# Shaping an antibody Fv against ribosomal protein L7/L12

The target is the bacterial 50S ribosomal protein L7/L12.

Target sequence: MGEKSTPATATEDKKFDVILDNYGSNKINVIKEIRSILGLGLKEAKSFVESTPKMIKSSISSIEAEEIKSKFNSLGAGVSIK

Starting Fv, with heavy (H:) and light (L:) chains each numbered sequentially: VH: EVKLEESGGGLVQPGGSMKLSCVASGFNFNNGDMNWVRQSPEKGLEWVAEIFYSIFKPVTYYAESVKGRFTISSDKSKRSVYLQMNNLRAEDTGIYFCSLFYNNLFYWGQGTLVTVSS VL: QAVVTQESALTTSPGETVTLTCRSSTGALTGDTSPNWVQEKPDHLFTGLIGGTSNRVPGVPARFSGSLIGDKAALTITGAQTDDEAIYFCALSGLEGFVFGGGTKLTVL

The predicted pose of the binder on its target:
């Protein structure tokens, strides 16, 4: 009897945080991606990746969050969306 | 299997220009960290340039010896990486390899010879 | 900037174990620089062997292994064969590009 309800307000307003949980086995390319996404210097991007878990982006759409997760997963890194 | 095929080498005079091409297959091009590496008798193997795709834009880096003269670029639809070389010098003579760095492993093409001579 | 140093030449015999080494002028090597080993055969034929310190490229024979020994990266060939005669380059990854050693010429007599 249950019909799933997807109110437009709840779906469209939902925002997500994206967390780098770990850099996996491809640390070098994870650092390069973080450097590009966050506009960090070389040293800062390395430090960011070495300090996981750490938030990459906050309060973003589901679509953008999944794009970020997909990219980092393809590099072998662990990413959570919350 | 990764395959890398370079082309475009040849003889060029000092101060001239040349464009190298590399066609790449056997991996997800969006995850490629593509490089040009050259070999000469005088300097051995020397990294020249790098391009990789970030989620938002391609990112490029250059060796100091070529900065301002060489430009690396790519065309995803053709699965190709290019090296535009301007203001060439005798010291740029060598065999130029297209190389992929993926999951900490290096893959190599067969190379294309560039000779800068009057 | 970093200088990568390798033995200039080594000689071994078929069936012997030989170890090539690679060190950096900037300090002890770790996995963070992804030590890679690349083989050059006589007609400028380059083949990747080892990356990430110890990971073999698919298709590379098991007699090739990589490790860290003290401050250095090492390539070990266990049971060398005559067709292993080649030049072997060490490569270290920076976050911007790579630095190569001068190569070790391995002779197998």
């Amino acid at each position: 009897m249950g019909e799933k309800s997807t109110p437009a307000t709840a779906t469209e307003d939902k925002k997500f945080d994206v967390i780098l949980d770990n850099y996996g086995s491809n640390k070098i390319n994870v650092i390069k991606e973080i450097r590009s996404i966050l506009g960090l210097g070389l040293k800062e991007a390395k430090s960011f990746v070495e300090s996981t878990p750490k938030m990459i982006k906050s309060s973003i759409s589901s679509i953008e969050a999944e794009e970020i997760k997909s990219k980092f997963n393809s590099l072998g890194a662990g990413v959570s969306i919350k | 299997e990764v395959k890398l095929e370079e082309s475009g080498g040849g003889l060029v005079q000092p101060g001239g220009s040349m464009k190298l091409s590399c066609v790449a297959s056997g991996f997800n091009f969006n995850n490629g960290d593509m490089n040009w590496v050259r070999q000469s008798p005088e300097k051995g193997l020397e990294w020249v340039a790098e391009i990789f795709y970030s989620i938002f834009k391609p990112v490029t880096y250059y060796a100091e010896s070529v900065k301002g003269r060489f430009t690396i670029s790519s065309d995803k639809s053709k699965r190709s990486v290019y090296l535009q070389m301007n203001n060439l010098r005798a010291e740029d003579t060598g065999i130029y390899f297209c190389s992929l760095f993926y999951n900490n492993l290096f893959y190599w093409g067969q190379g294309t010879l560039v000779t800068v001579s009057s | 900037q970093a200088v990568v140093t390798q033995e200039s030449a080594l000689t071994t015999s078929p069936g012997e174990t030989v170890t090539l080494t690679c060190r950096s002028s900037t300090g002890a090597l770790t996995g963070d620089t992804s030590p890679n080993w690349v083989q050059e055969k006589p007609d400028h034929l380059f083949t990747g062997l080892i990356g990430g310190t110890s990971n073999r490229v698919p298709g590379v024979p098991a007699r090739f292994s990589g490790s860290l020994i003290g401050d250095k990266a090492a390539l070990t060939i266990t049971g060398a064969q005559t067709d292993d005669e080649a030049i072997y380059f060490c490569a270290l990854s920076g976050l911007e590009g790579f630095v190569f050693g001068g190569g070790t010429k391995l002779t197998v007599l």

All structures and binding changes here are computed, with each outcome reflecting how a model rates the variant's interface rather than any measurement.

## 1. L:Ser34Phe

L:Ser34, in CDR-L1, only grazes target Ile28 (target residues carry no prefix). Predicted binding is unchanged with phenylalanine, so the starting design remains the baseline. The ring rests against Lys27 and Ile28, but this added contact brings no evident benefit.

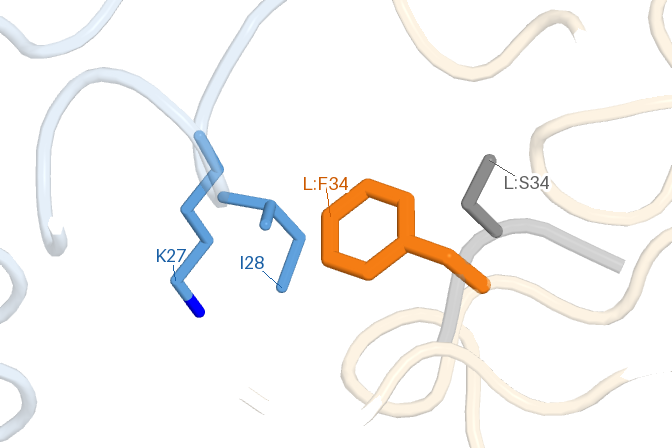
L:Ser34Phe beside Lys27 and Ile28, with the old side chain gray, the new one orange and target residues blue. The close-ups each come from a single predicted structure, whose polar contacts are dashed; the text goes by what most predictions agree on, which may be fewer bonds.

## 2. H:Phe56Tyr

H:Phe56, in CDR-H2, lies against Ile37 on a target helix. Tyrosine is predicted to improve binding and enters the baseline.

The ring keeps Ile37 and adds a hydrogen bond to Glu64, while H:Phe52 and H:Ile55 gain contacts nearby. Tyrosine probably suits this spot because it offers a ring to the hydrophobic residue and a hydroxyl to the acidic one.

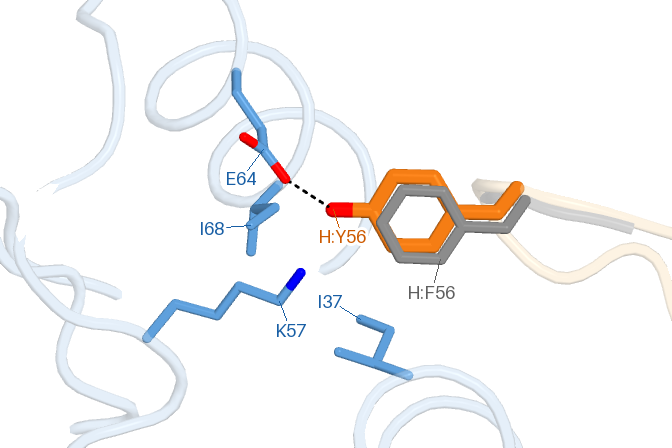
H:Phe56Tyr with Ile37, Lys57, Glu64 and Ile68.

## 3. H:Ile55Val

H:Ile55 nestles among Glu33, Ile37, Glu67, Ile68 and Lys71, and its backbone hydrogen-bonds to Glu33. The valine variant comes out ahead in the prediction and becomes the baseline.

Valine gives up the packing against Glu33 but keeps everything else. Being one carbon smaller, it may fit more comfortably between the target's helices.

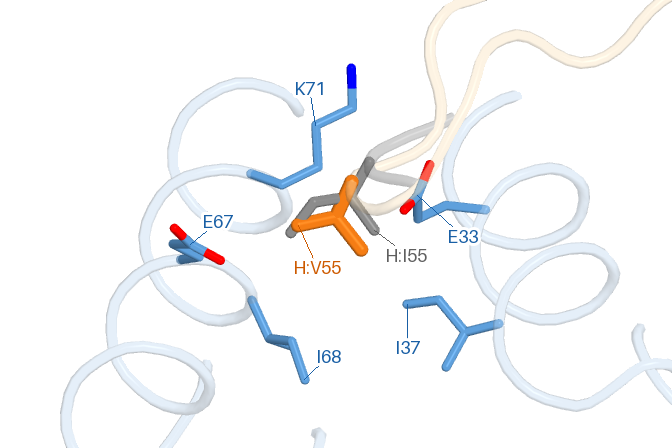
H:Ile55Val among Glu33, Ile37, Glu67, Ile68 and Lys71.

## 4. H:Glu50Leu + H:Val59Ala + H:Asn103Pro

In CDR-H2, H:Glu50 forms a salt bridge with Lys32, and H:Val59 brushes Ser36. In CDR-H3, H:Asn103 lightly touches Ser25 and Asn26. The combination underperforms in silico and is dropped.

Proline gains a backbone hydrogen bond to Asn26, but alanine has no stable contact and leucine hardly reaches Lys32. Losing the charge pair is a plausible cause, though the three changes cannot be separated.

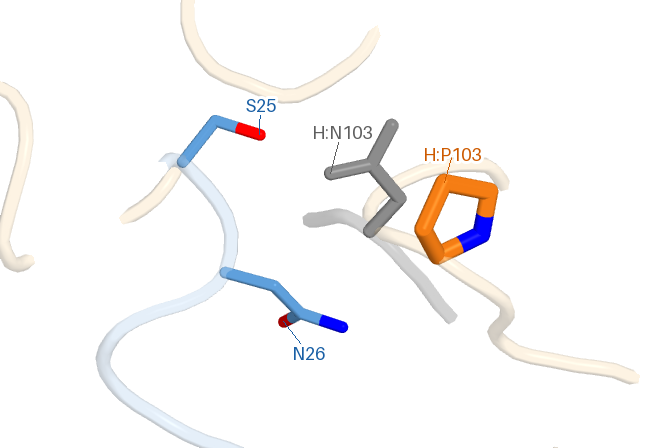
H:Asn103Pro beside Ser25 and Asn26.

## 5. H:Tyr53Ile

H:Tyr53, in CDR-H2, hydrogen-bonds to Lys71 through its backbone. Isoleucine comes out level in the prediction, and the baseline stands. The bond survives, as a main-chain interaction often can when the side chain is replaced.

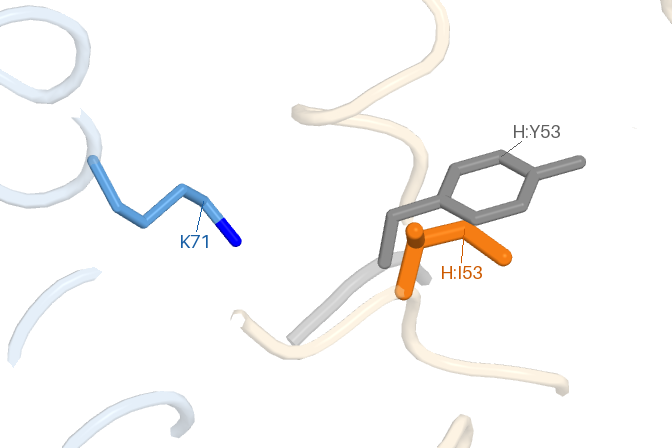
H:Tyr53Ile next to Lys71.

## 6. H:Val55Asn + H:Val59His + H:Phe101Leu

H:Val55 sits against Ile37, Glu67, Ile68 and Lys71, whereas H:Val59 only skims Ser36 and H:Phe101, in CDR-H3, skims Asn29. Predicted binding is far weaker, and the variant is discarded.

The model finds no reliable placement, so new contacts cannot be read. A polar amide between two target isoleucines is a reasonable suspect, but the other changes may contribute.

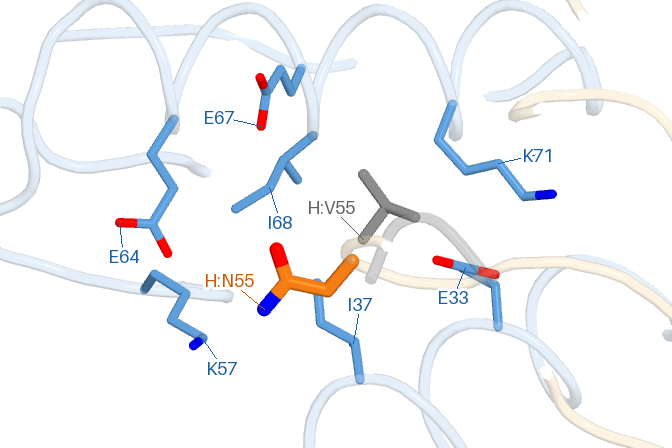
H:Val55Asn with Glu33, Ile37, Lys57, Glu64, Glu67, Ile68 and Lys71.

## 7. H:Tyr56Thr

H:Tyr56 now touches Ile37, Lys57 and Glu64, hydrogen-bonding to the last. Threonine is predicted to impair binding, so tyrosine stays.

The new residue makes no lasting target contact, although L:Ser93 picks up Ile28 elsewhere. Threonine has a hydroxyl too, but apparently lacks the reach that the ring provides.

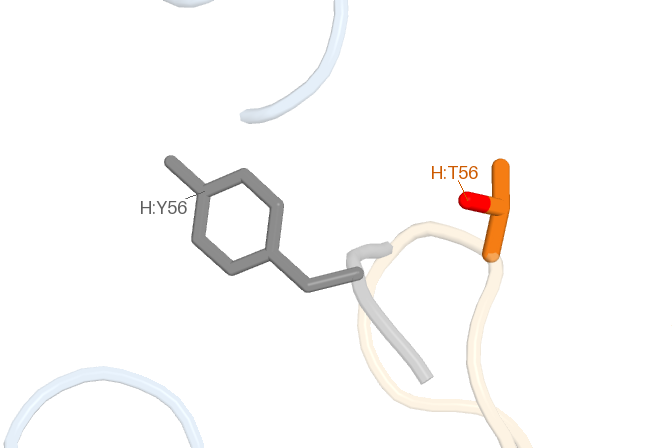
H:Tyr56Thr, with the old binder overlaid on the new pose and no target residue near enough to draw.

## 8. H:Asp33Ser

H:Asp33, in CDR-H1, makes a second salt bridge to Lys32. With serine, predicted binding holds steady, and the baseline is retained.

The bridge disappears and nearby contacts reshuffle: H:Gly32 replaces H:Asn30 in bonding to Lys71, and H:Tyr61 meets Lys32. Perhaps this bridge is dispensable because H:Glu50 still pairs with the lysine.

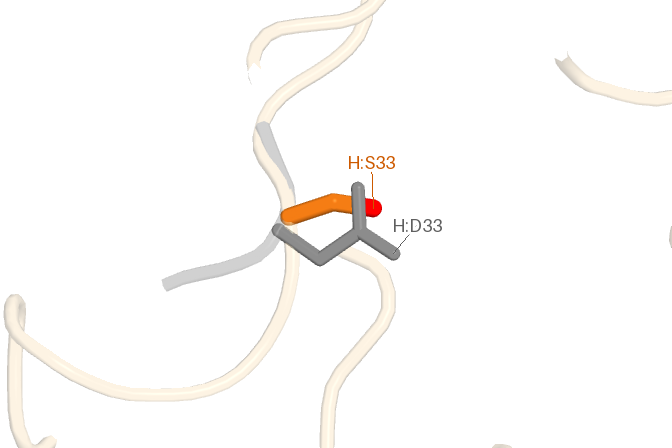
H:Asp33Ser, with the old binder superimposed on the new pose and no target residue within drawing range.

## 9. L:Ser34Gly

L:Ser34 still has only a glancing contact with Ile28. Glycine makes no real difference in silico and is not adopted. It grazes Ile28 just as serine does, suggesting that the side chain contributes little.

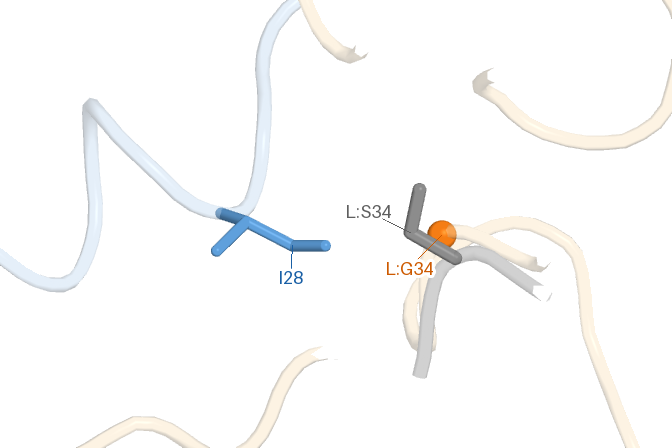
L:Ser34Gly near Ile28.

## 10. H:Val55Tyr

H:Val55 occupies the patch formed by Ile37, Glu67, Ile68 and Lys71. The tyrosine variant comes out behind in the prediction, so valine is kept.

The new residue hydrogen-bonds to Lys57 and Glu64, but neighboring H:Tyr56 loses both Ile37 and Glu64, gaining a bond to the Ser36 backbone instead. The large ring seems to displace its neighbor, so its own new bonds come at a cost.

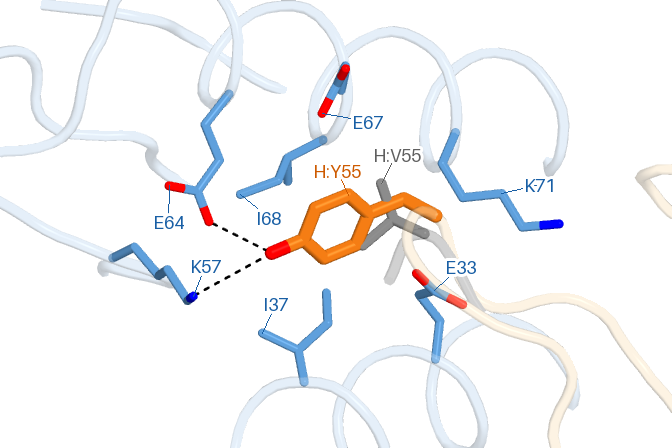
H:Val55Tyr amid Glu33, Ile37, Lys57, Glu64, Glu67, Ile68 and Lys71.

## 11. L:Ser34Arg

This change puts a long, positive side chain where serine brushes Ile28. The variant performs on a par with the baseline in silico and is set aside.

Arginine just reaches Ser25. The salt bridges from H:Asp33 to Lys32 and L:Glu96 to Arg35 vanish, but L:Leu95 gains Ile28, and L:Asp32 no longer sits near the like-charged target Glu50. These effects may cancel.

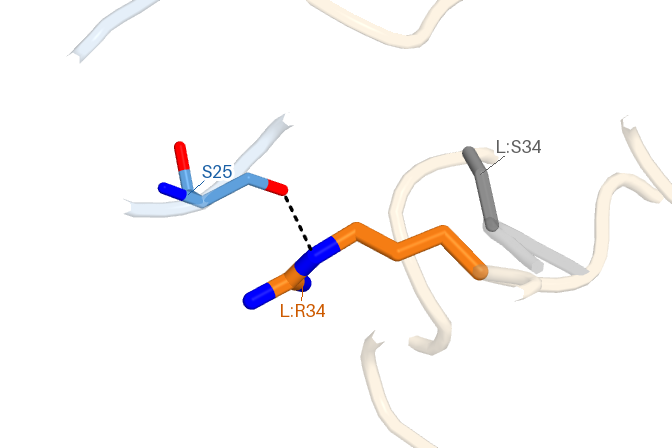
L:Ser34Arg near Ser25, with the old binder overlaid on the new pose.

## 12. H:Tyr53Phe

H:Tyr53, whose backbone bonds to Lys71, loses only its hydroxyl here. Predicted binding is stronger, and phenylalanine joins the baseline. The same bond persists with tyrosine, isoleucine and phenylalanine, so the contacts do not explain the gain.

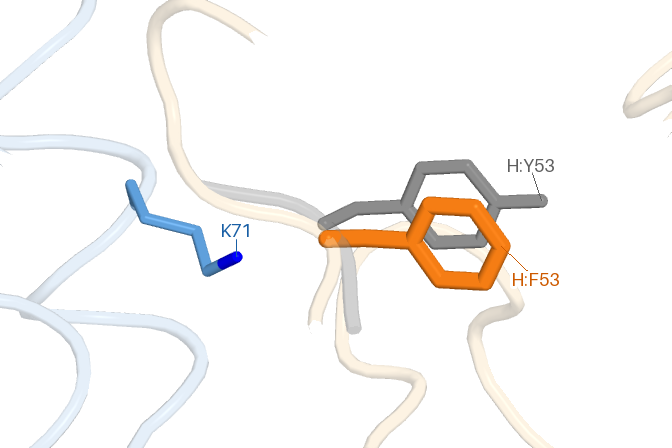
H:Tyr53Phe next to Lys71.

## 13. H:Asn103Gln

In the current baseline, H:Asn103 hydrogen-bonds to Ser25, bonds through its backbone to Asn26, and lies against Asn26. Glutamine leaves predicted binding about the same and is not carried forward.

It loses those contacts and only brushes Ser74. H:Asn104 takes up the packing on Asn26, which may compensate.

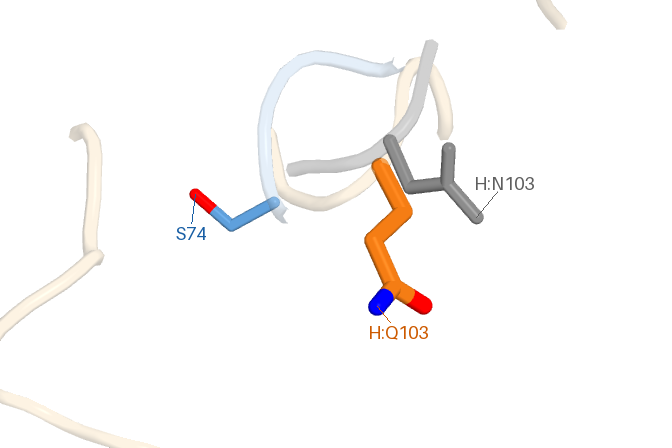
H:Asn103Gln near Ser74, with the old binder superimposed on the new pose.

## 14. L:Leu95Trp

L:Leu95, in CDR-L3, rests on the hydrophobic pair Ile28 and Leu42. Tryptophan ties with the baseline in the prediction, so leucine remains.

The larger ring also covers Ile31, and L:Ser34 gains a main-chain hydrogen bond with Ser25. However, H:Val55 loses its contact with Lys71, possibly offsetting these gains.

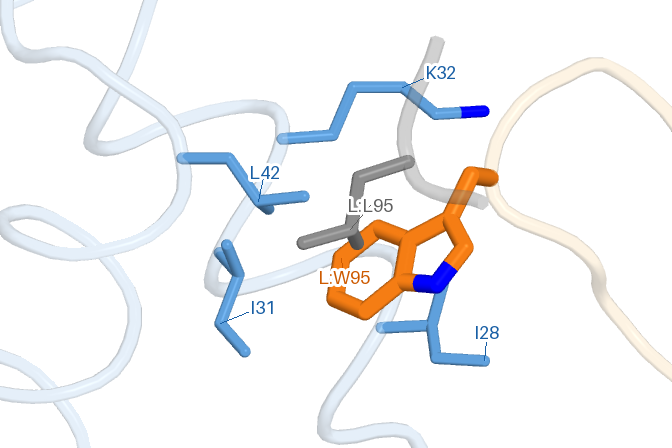
L:Leu95Trp with Ile28, Ile31, Lys32 and Leu42.

## 15. H:Asn30Gly + H:Phe52Met + L:Leu95Trp

The backbone of H:Asn30, in CDR-H1, bonds to Lys71. H:Phe52, in CDR-H2, lies across Asn29, Lys32 and Glu33, and L:Leu95 touches Ile28 and Leu42. This variant outperforms the baseline in silico and replaces it.

Glycine makes no steady contact, and methionine keeps only Lys32. Tryptophan spreads over Ile28, Ile31, Lys32 and Leu42, with a backbone hydrogen bond to Lys32. H:Asp33 gains a salt bridge with Lys71, and L:Ser34 again bonds to Ser25.

Since tryptophan alone is neutral in the prediction, the gain appears to need at least one heavy-chain change. Flexible methionine might let tryptophan settle against Lys32, but no variant isolates that effect.

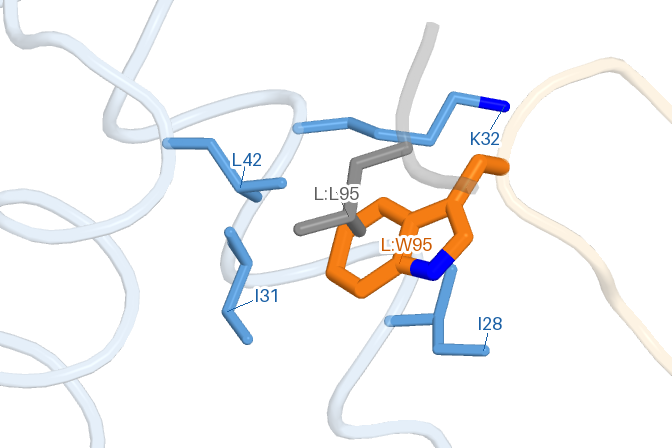
L:Leu95Trp against Ile28, Ile31, Lys32 and Leu42.

## What this target wants from a binder

The best design overall is variant 15, combining H:Asn30Gly + H:Phe52Met + H:Tyr53Phe + H:Ile55Val + H:Phe56Tyr + L:Leu95Trp. Its predicted binding is far stronger than the starting design's, and its interface is modelled with confidence.

Final sequence: VH: EVKLEESGGGLVQPGGSMKLSCVASGFNFGNGDMNWVRQSPEKGLEWVAEIMFSVYKPVTYYAESVKGRFTISSDKSKRSVYLQMNNLRAEDTGIYFCSLFYNNLFYWGQGTLVTVSS VL: QAVVTQESALTTSPGETVTLTCRSSTGALTGDTSPNWVQEKPDHLFTGLIGGTSNRVPGVPARFSGSLIGDKAALTITGAQTDDEAIYFCALSGWEGFVFGGGTKLTVL

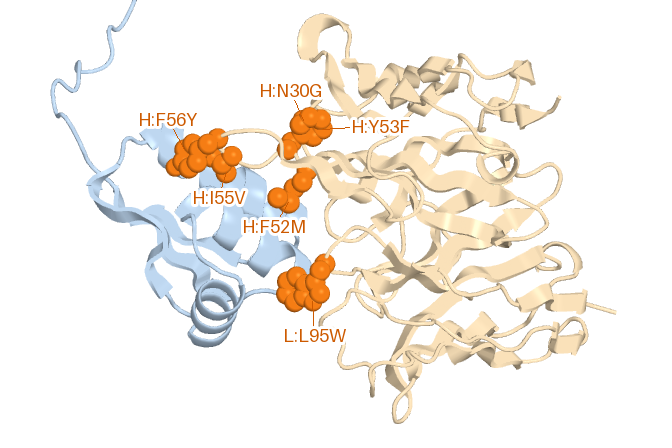
The final complex, with the target pale blue, the binder pale orange and side chains that differ from the start as orange spheres.

The clearest preferences lie in CDR-H2. The predictions favor a small hydrophobic residue, valine, at H:55 against Ile37 and Ile68, and tyrosine at H:56 to span Ile37 and Glu64. At H:53, whose backbone holds Lys71, they favor phenylalanine. H:Ser54 adds hydrogen bonds to Glu33 and Ser36, though it is never varied.

Elsewhere, the best model pairs acidic side chains with target lysines: H:Glu50 with Lys32, and the apparently more dispensable H:Asp33 with Lys71. A hydrophobic residue at L:95 covers Ile28 and Leu42, with tryptophan favored only alongside H:Gly30 + H:Met52. Polar contacts from H:Asn104, L:Ser34 and L:Ser93 hold the Ser25–Asn26 loop, although L:34 tolerates very different side chains.

The predictions argue against a bulky ring at H:55 or a short side chain at H:56. Less certainly, since these changes come in combinations, they discourage a polar residue at H:55 and removing the charge at H:50.